Side chains at the interface of a minibinder and COMM domain-containing protein 1

A tryptophan on a loop was the most distinctive residue of the site on COMM domain-containing protein 1 from Rousettus aegyptiacus. The rest of the site consisted largely of helices and strands, and its partner was a 68-residue minibinder. All structures and outcomes described here came from computational prediction, and none was measured in an experiment.

Target sequence: MAGELESCKPLSGLLNGLAQEAFHGHSGITEELLQSQLYPEVPLEEFRPFLAKMRGILKSIASADMDFNQLEAFLTAQTKKQGGITSDQAAVISKFWKSHKTKIRESLMNQSRWDSELRGLTWRVDGKSQSRHSAQIHTPVAIVELEIGKSGQESEFLCLEFDEAKVNQVLKKLSEVEESISTLMQPA

Starting binder sequence: SDRIYFLRYRGYIFIPIVRDRYSILIIIDRDGDIQLFVSKDPSEDAFYIRRDGDRVYVYDSDGNLLYN

Structure prediction before any mutation:
């Protein structure tokens, strides 16, 4: 069983499945699928910590966008630590990263992209009623409703409430942004 | 025309606005406090967010940390 986890034959497939799940948006790739397809002789209880280790290694490499020198140093360190990886596993991971680095980087940049569009904004000012003893107090509030959606989906609505202090903060920030834009747009 | 986007994460709201010659990022935090940033980069990639559990880190396209 430990020898089967040290075998590198299914490891390239495992790394590809992890990358599809973690970076390329394929949410249907489960630990059960990976175990049954790639490591069927390994009990799920032994497979889980191995999968977690491989996922952690791949995530570390990708988040640092390692070049090949950084990758070699990192994998060498992983082969020397207790509970780490074998030299054969390191070679498979190295080959995998060299061939997949560009696509994974592109997918991570795309995941940083915004997932919805602001389709509309409406607002009004209300008097927020508060009772204090026998008197009512009306405090002005801005109610802002955002219409949000992804392509091909029905809109979702989000309602925000801003008190007078928050509205004044926004106006001040917008003035600062206008100054910044003026500075950025000055002719050379 | 402007492209206006939206992301909600862990109580934060991010609204990037992509204009012809610059981009703006609006951040509304959990308390409703607002920050705005301007970039000369007029693309969807002018700002990016690194998500780390309940923490968010916002960078400009040069990799400078703008917000945490």
């Amino acid at each position: 069983m430990a020898g089967e986890l040290e075998s590198c034959k299914p490891l390239s497939g495992l790394l590809n499945g992890l990358a599809q799940e973690a970076f390329h948006g394929h949410s249907g790739i489960t630990e059960e699928l990976l175990q049954s397809q790639l490591y069927p002789e390994v009990p799920l209880e032994e497979f889980r910590p191995f999968l977690a280790k491989m996922r952690g290694i791949l995530k570390s490499i990708a988040s640092a966008d390692m070049d090949f020198n950084q990758l070699e140093a990192f994998l060498t360190a992983q082969t020397k630590k207790q509970g780490g990886i074998t030299s054969d596993q390191a070679a498979v991971i190295s080959k995998f990263w060299k061939s997949h680095k560009t696509k994974i980087r592109e997918s991570l940049m795309n995941q940083s992209r915004w997932d919805s569009e602001l389709r509309g904004l409406t607002w009004r000012v209300d008097g927020k009623s508060q009772s204090r003893h026998s008197a009512q107090i009306h405090t002005p509030v801005a109610i802002v409703e955002l219409e949000i959606g992804k392509s091909g989906q029905e809109s979702e609505f989000l309602c925000l409430e801003f008190d007078e202090a928050k509205v004044n903060q926004v106006l001040k920030k917008l003035s600062e942004v206008e100054e910044s834009i003026s500075t950025l747009m000055q002719p050379a | 025309s402007d492209r206006i986007y939206f992301l909600r994460y862990r109580g934060y709201i991010f609204i990037p606005i992509v204009r012809d010659r610059y981009s703006i990022l609006i951040i509304i935090d959990r308390d409703g406090d607002i920050q705005l940033f301007v970039s000369k980069d007029p693309s969807e990639d002018a700002f990016y967010i690194r998500r780390d559990g309940d923490r968010v880190y916002v960078y400009d396209s040069d990799g400078n940390l703008l917000y945490n």

In the starting model, that tryptophan, target W114, lay against binder Y5, L7, P16, L25 and I49. The binder's N-terminal loop and second strand met the target's strands, while its third and fourth strands met the target's C-terminal helix. Each design was made from the template, meaning the best design up to that point, initially the starting sequence.

The design with I15V and P16F ranked worse than the template. Both positions lay in the binder's second strand, where I15 had grazed target L118 and L146 and P16 had rested against target W114. Phenylalanine may have been too bulky for the proline's place, but the complex could not be modelled reliably.

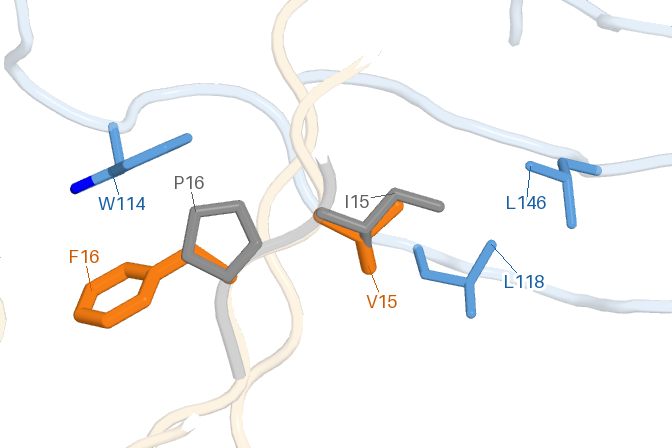
P16F and I15V beside target W114, L118 and L146, with old side chains in gray, new ones in orange and target residues in blue. Dashes in these pictures mark polar contacts in a single prediction; the discussion ignores those that don't recur across predictions.

Combining I4W with Y22M gave a far poorer predicted binder. Both were loop residues: I4 had met target L118 through side-chain packing and a backbone hydrogen bond, and Y22 had leaned on target I181. No dependable binding mode emerged. A large indole might have disturbed the backbone pairing, although losing the tyrosine ring could also have mattered.

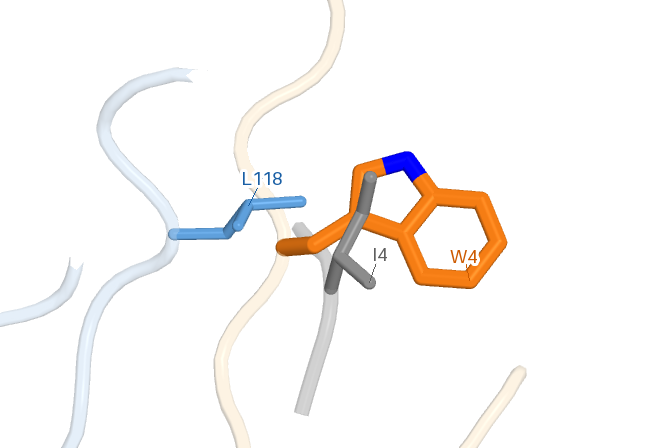
I4W beside target L118.

F6Q and P16E together were predicted to diminish binding greatly. From the binder's N-terminal loop, F6 had packed against target S116, I148 and L158 and hydrogen-bonded to the S116 backbone. The variant's placement was uncertain, plausibly because polar groups now faced both this hydrophobic patch and target W114, where shedding water would be costly.

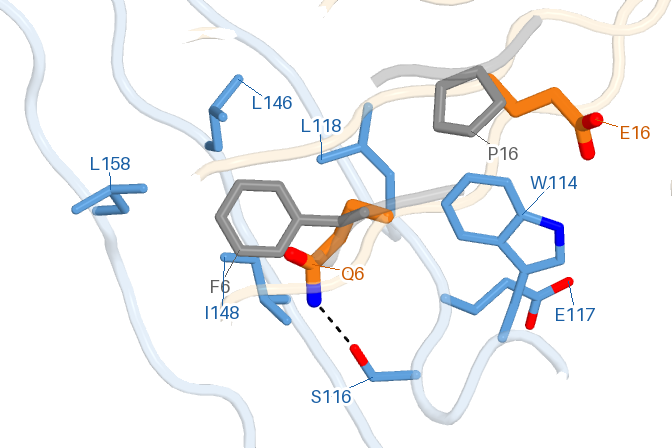
F6Q and P16E among target residues including W114, S116, I148 and L158.

With P16A and K40L, the design ranked worse. Alanine offered target W114 less surface than the proline ring, and leucine replaced a loop lysine that had lain against target L184. Leucine would ordinarily suit such a neighbor, so the proline was the likelier loss, though no trustworthy structure was available to confirm this.

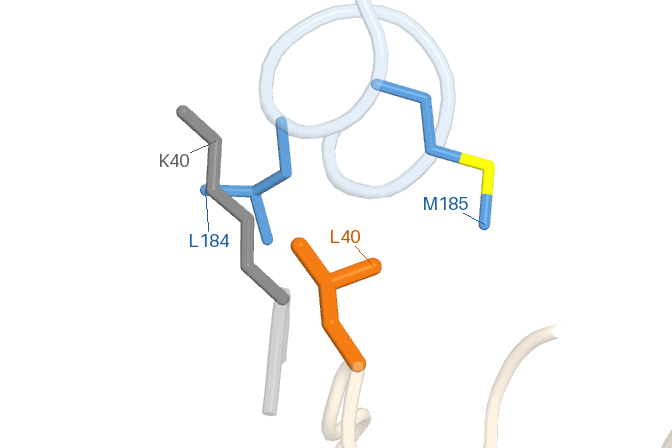
K40L near target L184 and M185.

The pair F6K and L7M ranked far worse. Methionine kept a nonpolar side chain where L7, in the binder's first strand, had touched target W114, whereas lysine brought a charge to the position facing target I148 and L158. That charge seemed the greater mismatch, but the binder found no convincing position in which to check it.

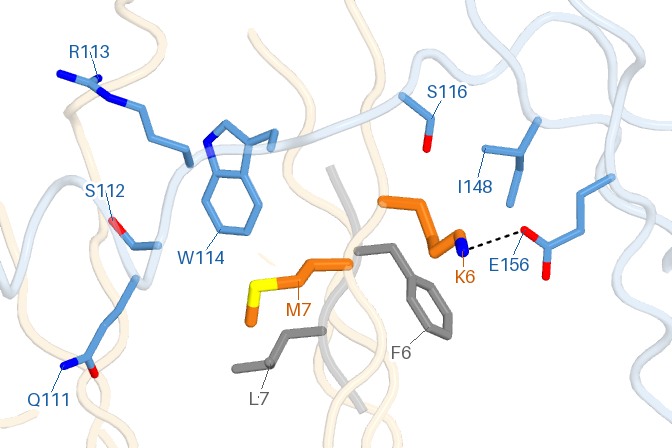
F6K and L7M with target residues including W114, S116, I148 and E156.

F14S with P16W made a much poorer predicted binder. In the binder's second strand, F14 had only brushed target W114, while P16 had sat against it. The changes removed one aromatic ring and placed a larger one nearby, perhaps crowding the target's tryptophan. The resulting arrangement was unresolved.

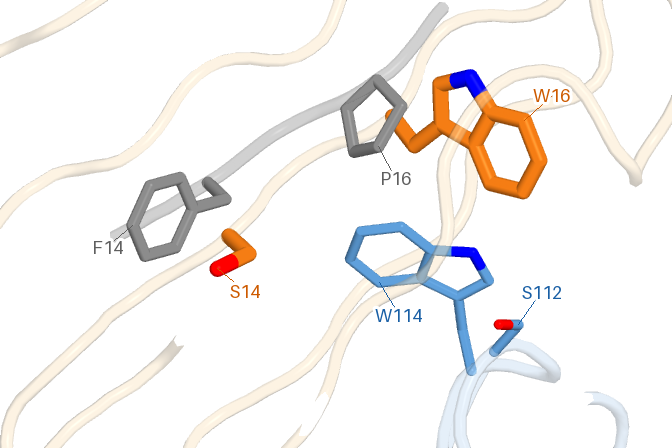
P16W and F14S near target S112 and W114.

A design carrying I28R and F47W ranked about level with the template. In the binder's third strand, I28 had lightly touched target L160 and F162, and arginine now packed against L160, presumably through its aliphatic stem. In the fifth strand, W47 skimmed target W114 just as F47 had. Binder I34 also gained a backbone hydrogen bond to target Q169. These contacts brought no clear predicted benefit, and the changes were not kept.

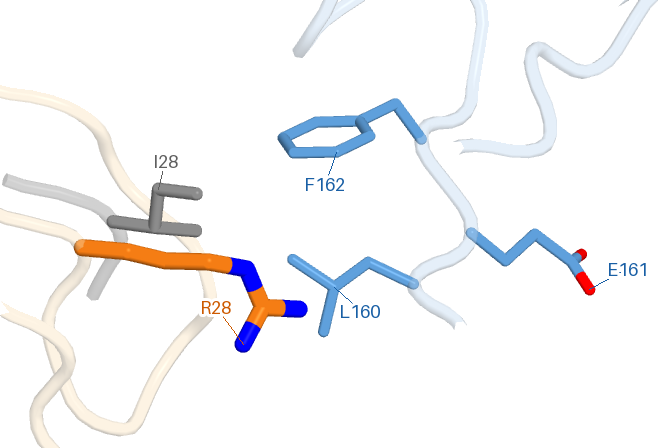
I28R beside target L160, E161 and F162.

P16D and Q35R were predicted to diminish binding sharply. Aspartate put a negative charge at the position against target W114. Arginine replaced a fourth-strand glutamine that had hydrogen-bonded to target K173, potentially bringing like charges together. Either mismatch could have explained why the complex lacked a well-defined geometry.

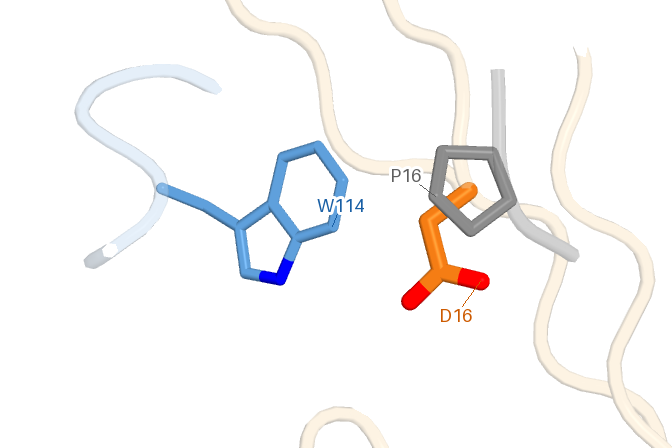
P16D beside target W114.

Introducing I13S and R21D produced a poorer predicted binder. I13, in the binder's second strand, had covered target L158 and L160, and the loop residue R21 had lain along target M185. Both replacements were short and polar and probably covered these nonpolar residues less well, although the model was too uncertain to show it.

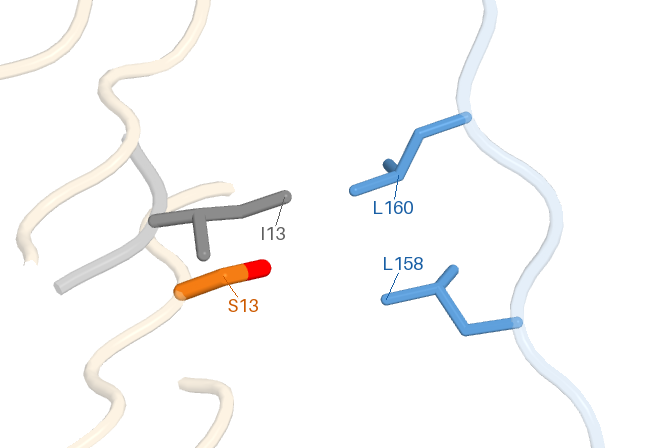
I13S beside target L158 and L160.

The combination of P16I and R21V ranked worse. Isoleucine preserved the packing against target W114, and binder F6 gained contact with target L146, but valine scarcely reached target M185. The shortened contact may have been responsible, or the strand may have depended on the backbone restraint that proline provides.

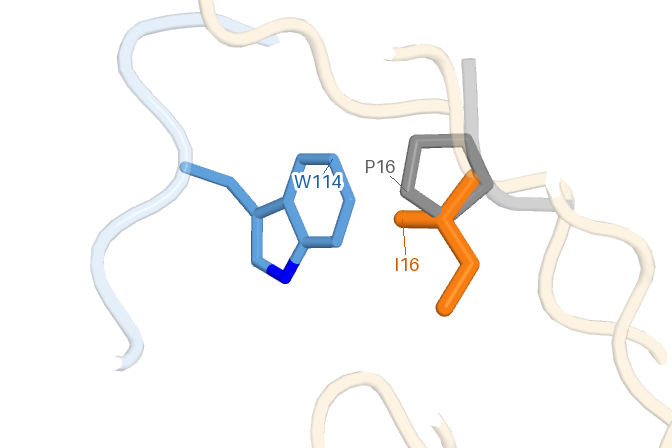
P16I beside target W114.

I34M together with K40E was predicted to diminish binding. I34, in the binder's fourth strand, had fitted against target F162 and V170. Methionine exchanged its branched shape for a longer, more flexible one, while glutamate reversed the charge next to target L184. Without a reliable model of the complex, the cause remained open.

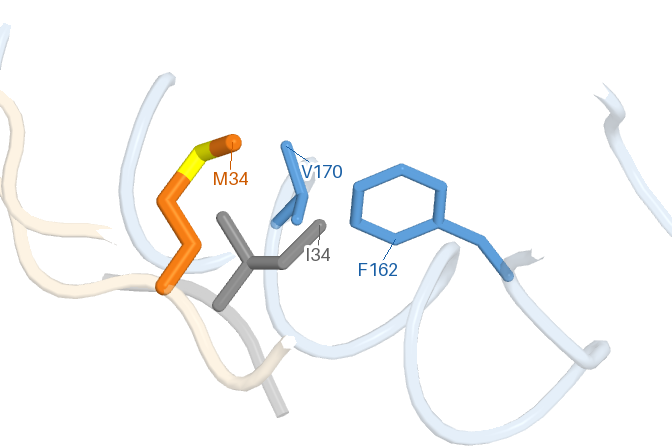
I34M beside target F162 and V170.

The design with I15L and I49R was a poorer predicted binder. Leucine was a conservative change at a position with little target contact. Arginine, however, replaced a fifth-strand isoleucine that had pressed against target W114, and its length and charge may have fitted badly there. The new contacts could not be established.

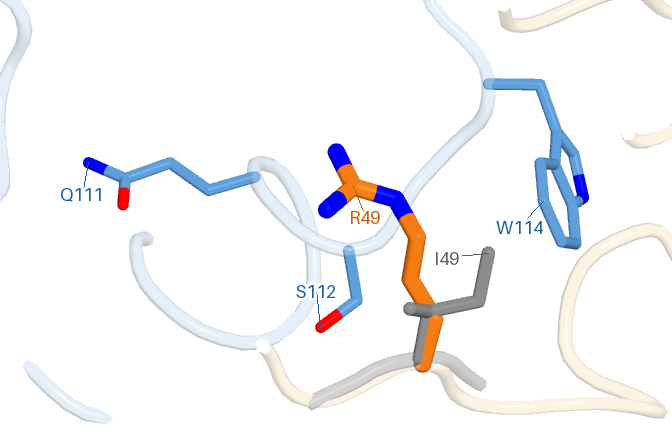
I49R near target Q111, S112 and W114, with the variant superimposed on the earlier design's pose.

Q35R paired with I49V also ranked worse. Arginine again replaced the hydrogen-bonding partner of target K173, and valine trimmed a carbon from a side chain touching target W114. The binding mode was uncertain. Since Q35R had fared far worse alongside P16D, the aspartate appeared more damaging than this trimming.

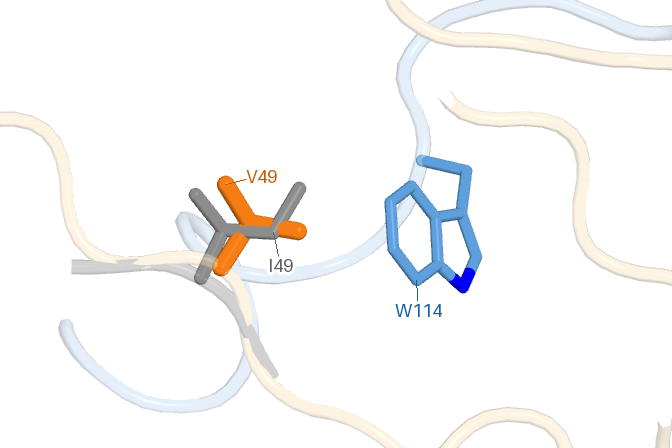
I49V beside target W114, with the variant overlaid on the earlier design's pose.

I24Y and E44D yielded a far poorer predicted binder. I24, in the binder's third strand, had packed against V177 on the target's helix, and the binder's loop residue E44 had made a backbone hydrogen bond to target W114. Aspartate could in principle retain such a bond, making tyrosine's bulk the more plausible problem, but no credible arrangement was obtained.

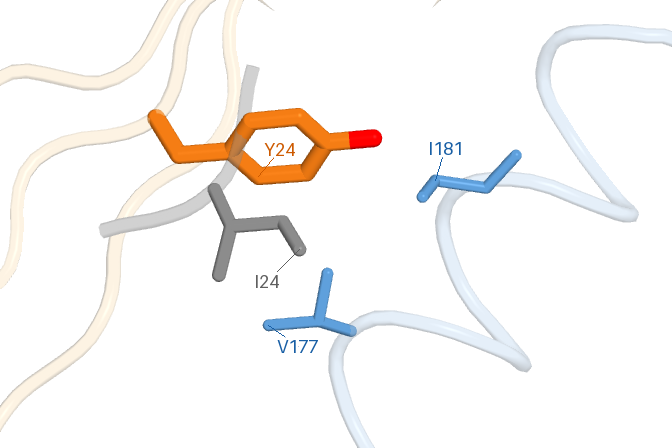
I24Y beside target V177 and I181.

Making P16L and R51K was predicted to diminish binding. Leucine still lay against target W114, but lysine lost the faint contact that R51, in the binder's fifth strand, had made with target Q111. Binder Y5 also stopped packing against target E117. As with isoleucine, touching the tryptophan may not have replaced everything proline provided. The starting sequence remained the template.

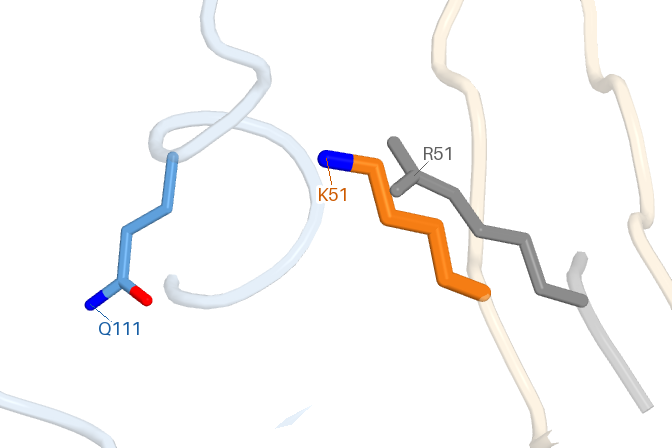
R51K near target Q111.

The design with I34V and K40A ranked better. Valine maintained the fourth strand's packing against target F162 and V170, while alanine only grazed target L184, where lysine had made fuller contact. The contacts did not explain the gain. Unlike methionine, valine retained the compact beta-branched shape that favors strands, which may have helped. Both changes entered the template.

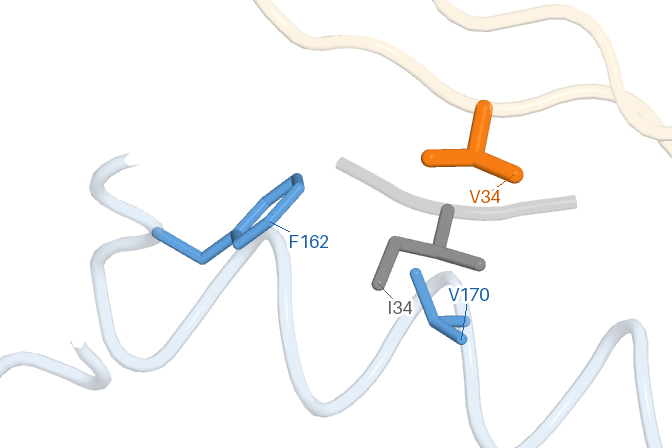
I34V beside target F162 and V170.

L7K and Y9E, both in the first strand, were predicted to boost binding. Lysine packed against target W114 as leucine had, and it added hydrogen bonds to the backbone of target Q111 and R113 and a salt bridge with target D115. Its hydrocarbon stem and charged tip thus seemed suited to a loop offering both an aromatic ring and polar groups. Binder I49 lost its packing against W114 in this model. Neither residue at binder position 9 made steady target contact, though an indirect contribution was possible. Both changes were carried forward.

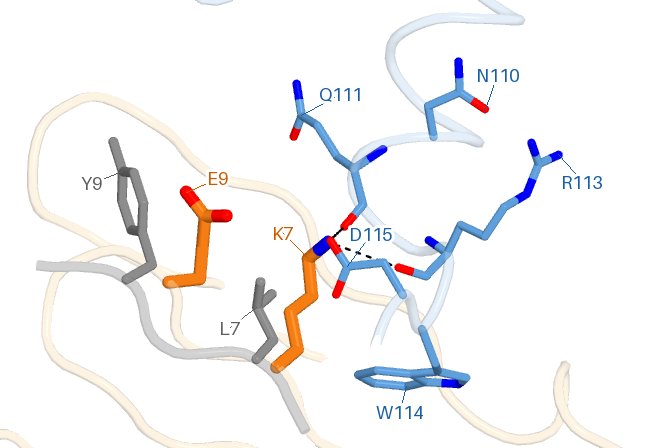
L7K and Y9E with target N110, Q111, R113, W114 and D115.

Adding I4V and R50F gave a better predicted binder. Valine preserved both the packing and the backbone hydrogen bond with target L118. In the binder's fifth strand, R50 had rested on target L108, and phenylalanine extended that contact to target F23 and K59. Nearby, binder Y48 gained packing against target S63 and M109 and a hydrogen bond to target R105, while binder K7 lost its salt bridge. A neutral ring probably suited this partly hydrophobic, partly basic surface better than arginine, although the changes were not tested separately. Both were kept.

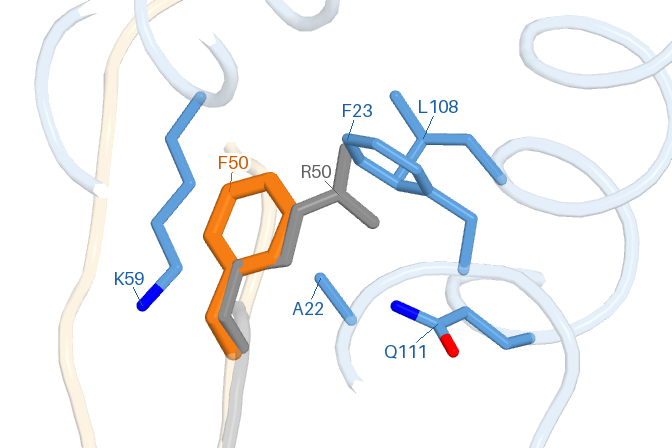
R50F among target A22, F23, K59, L108 and Q111, with the old binder superimposed on the new pose.

This design was the best overall. It carried I4V, L7K, Y9E, I34V, K40A and R50F, ranked far better than the starting sequence, and had a confidently predicted interface.

Final binder sequence: SDRVYFKRERGYIFIPIVRDRYSILIIIDRDGDVQLFVSADPSEDAFYIFRDGDRVYVYDSDGNLLYN

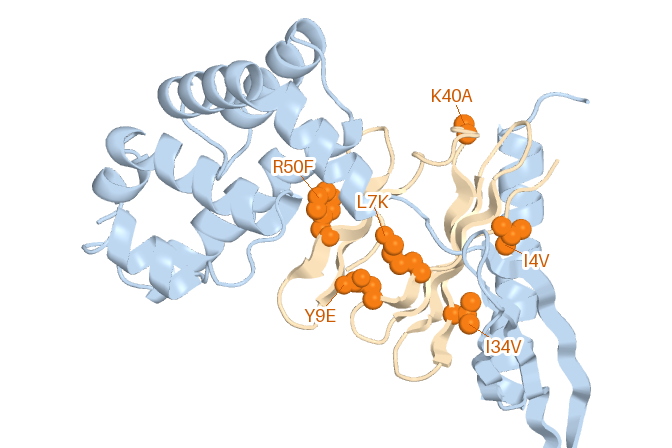
The whole final complex, with the target in pale blue, the binder in pale orange and side chains that differ from the start as orange spheres.

The predictions favored a binder that surrounded target W114. In the final model, binder Y5, K7, F14, P16 and, once again, I49 packed against it, with K7 also hydrogen-bonding to the target loop's backbone. On the target's strands, the favored pattern was a compact aliphatic residue at binder position 4, phenylalanine at 6 and isoleucine at 13, with positions 4 and 6 making backbone hydrogen bonds.

Along the target's C-terminal helix, the predictions favored aliphatic side chains at binder positions 24, 34, 36 and 38, flanked by binder R21 and Y22, and a neutral hydrogen-bonding partner for target K173 at binder position 35. On the helical surface around target F23, L108 and M109, they favored aromatic residues at binder positions 48 and 50.

Because all changes came in pairs, the evidence against any single one was indirect. Still, every design that replaced binder P16 ranked worse or far worse. The predictions likewise favored avoiding polar or charged residues at binder positions 6 and 13, large aromatic rings at 4 and 24, and arginine at 35 and 49.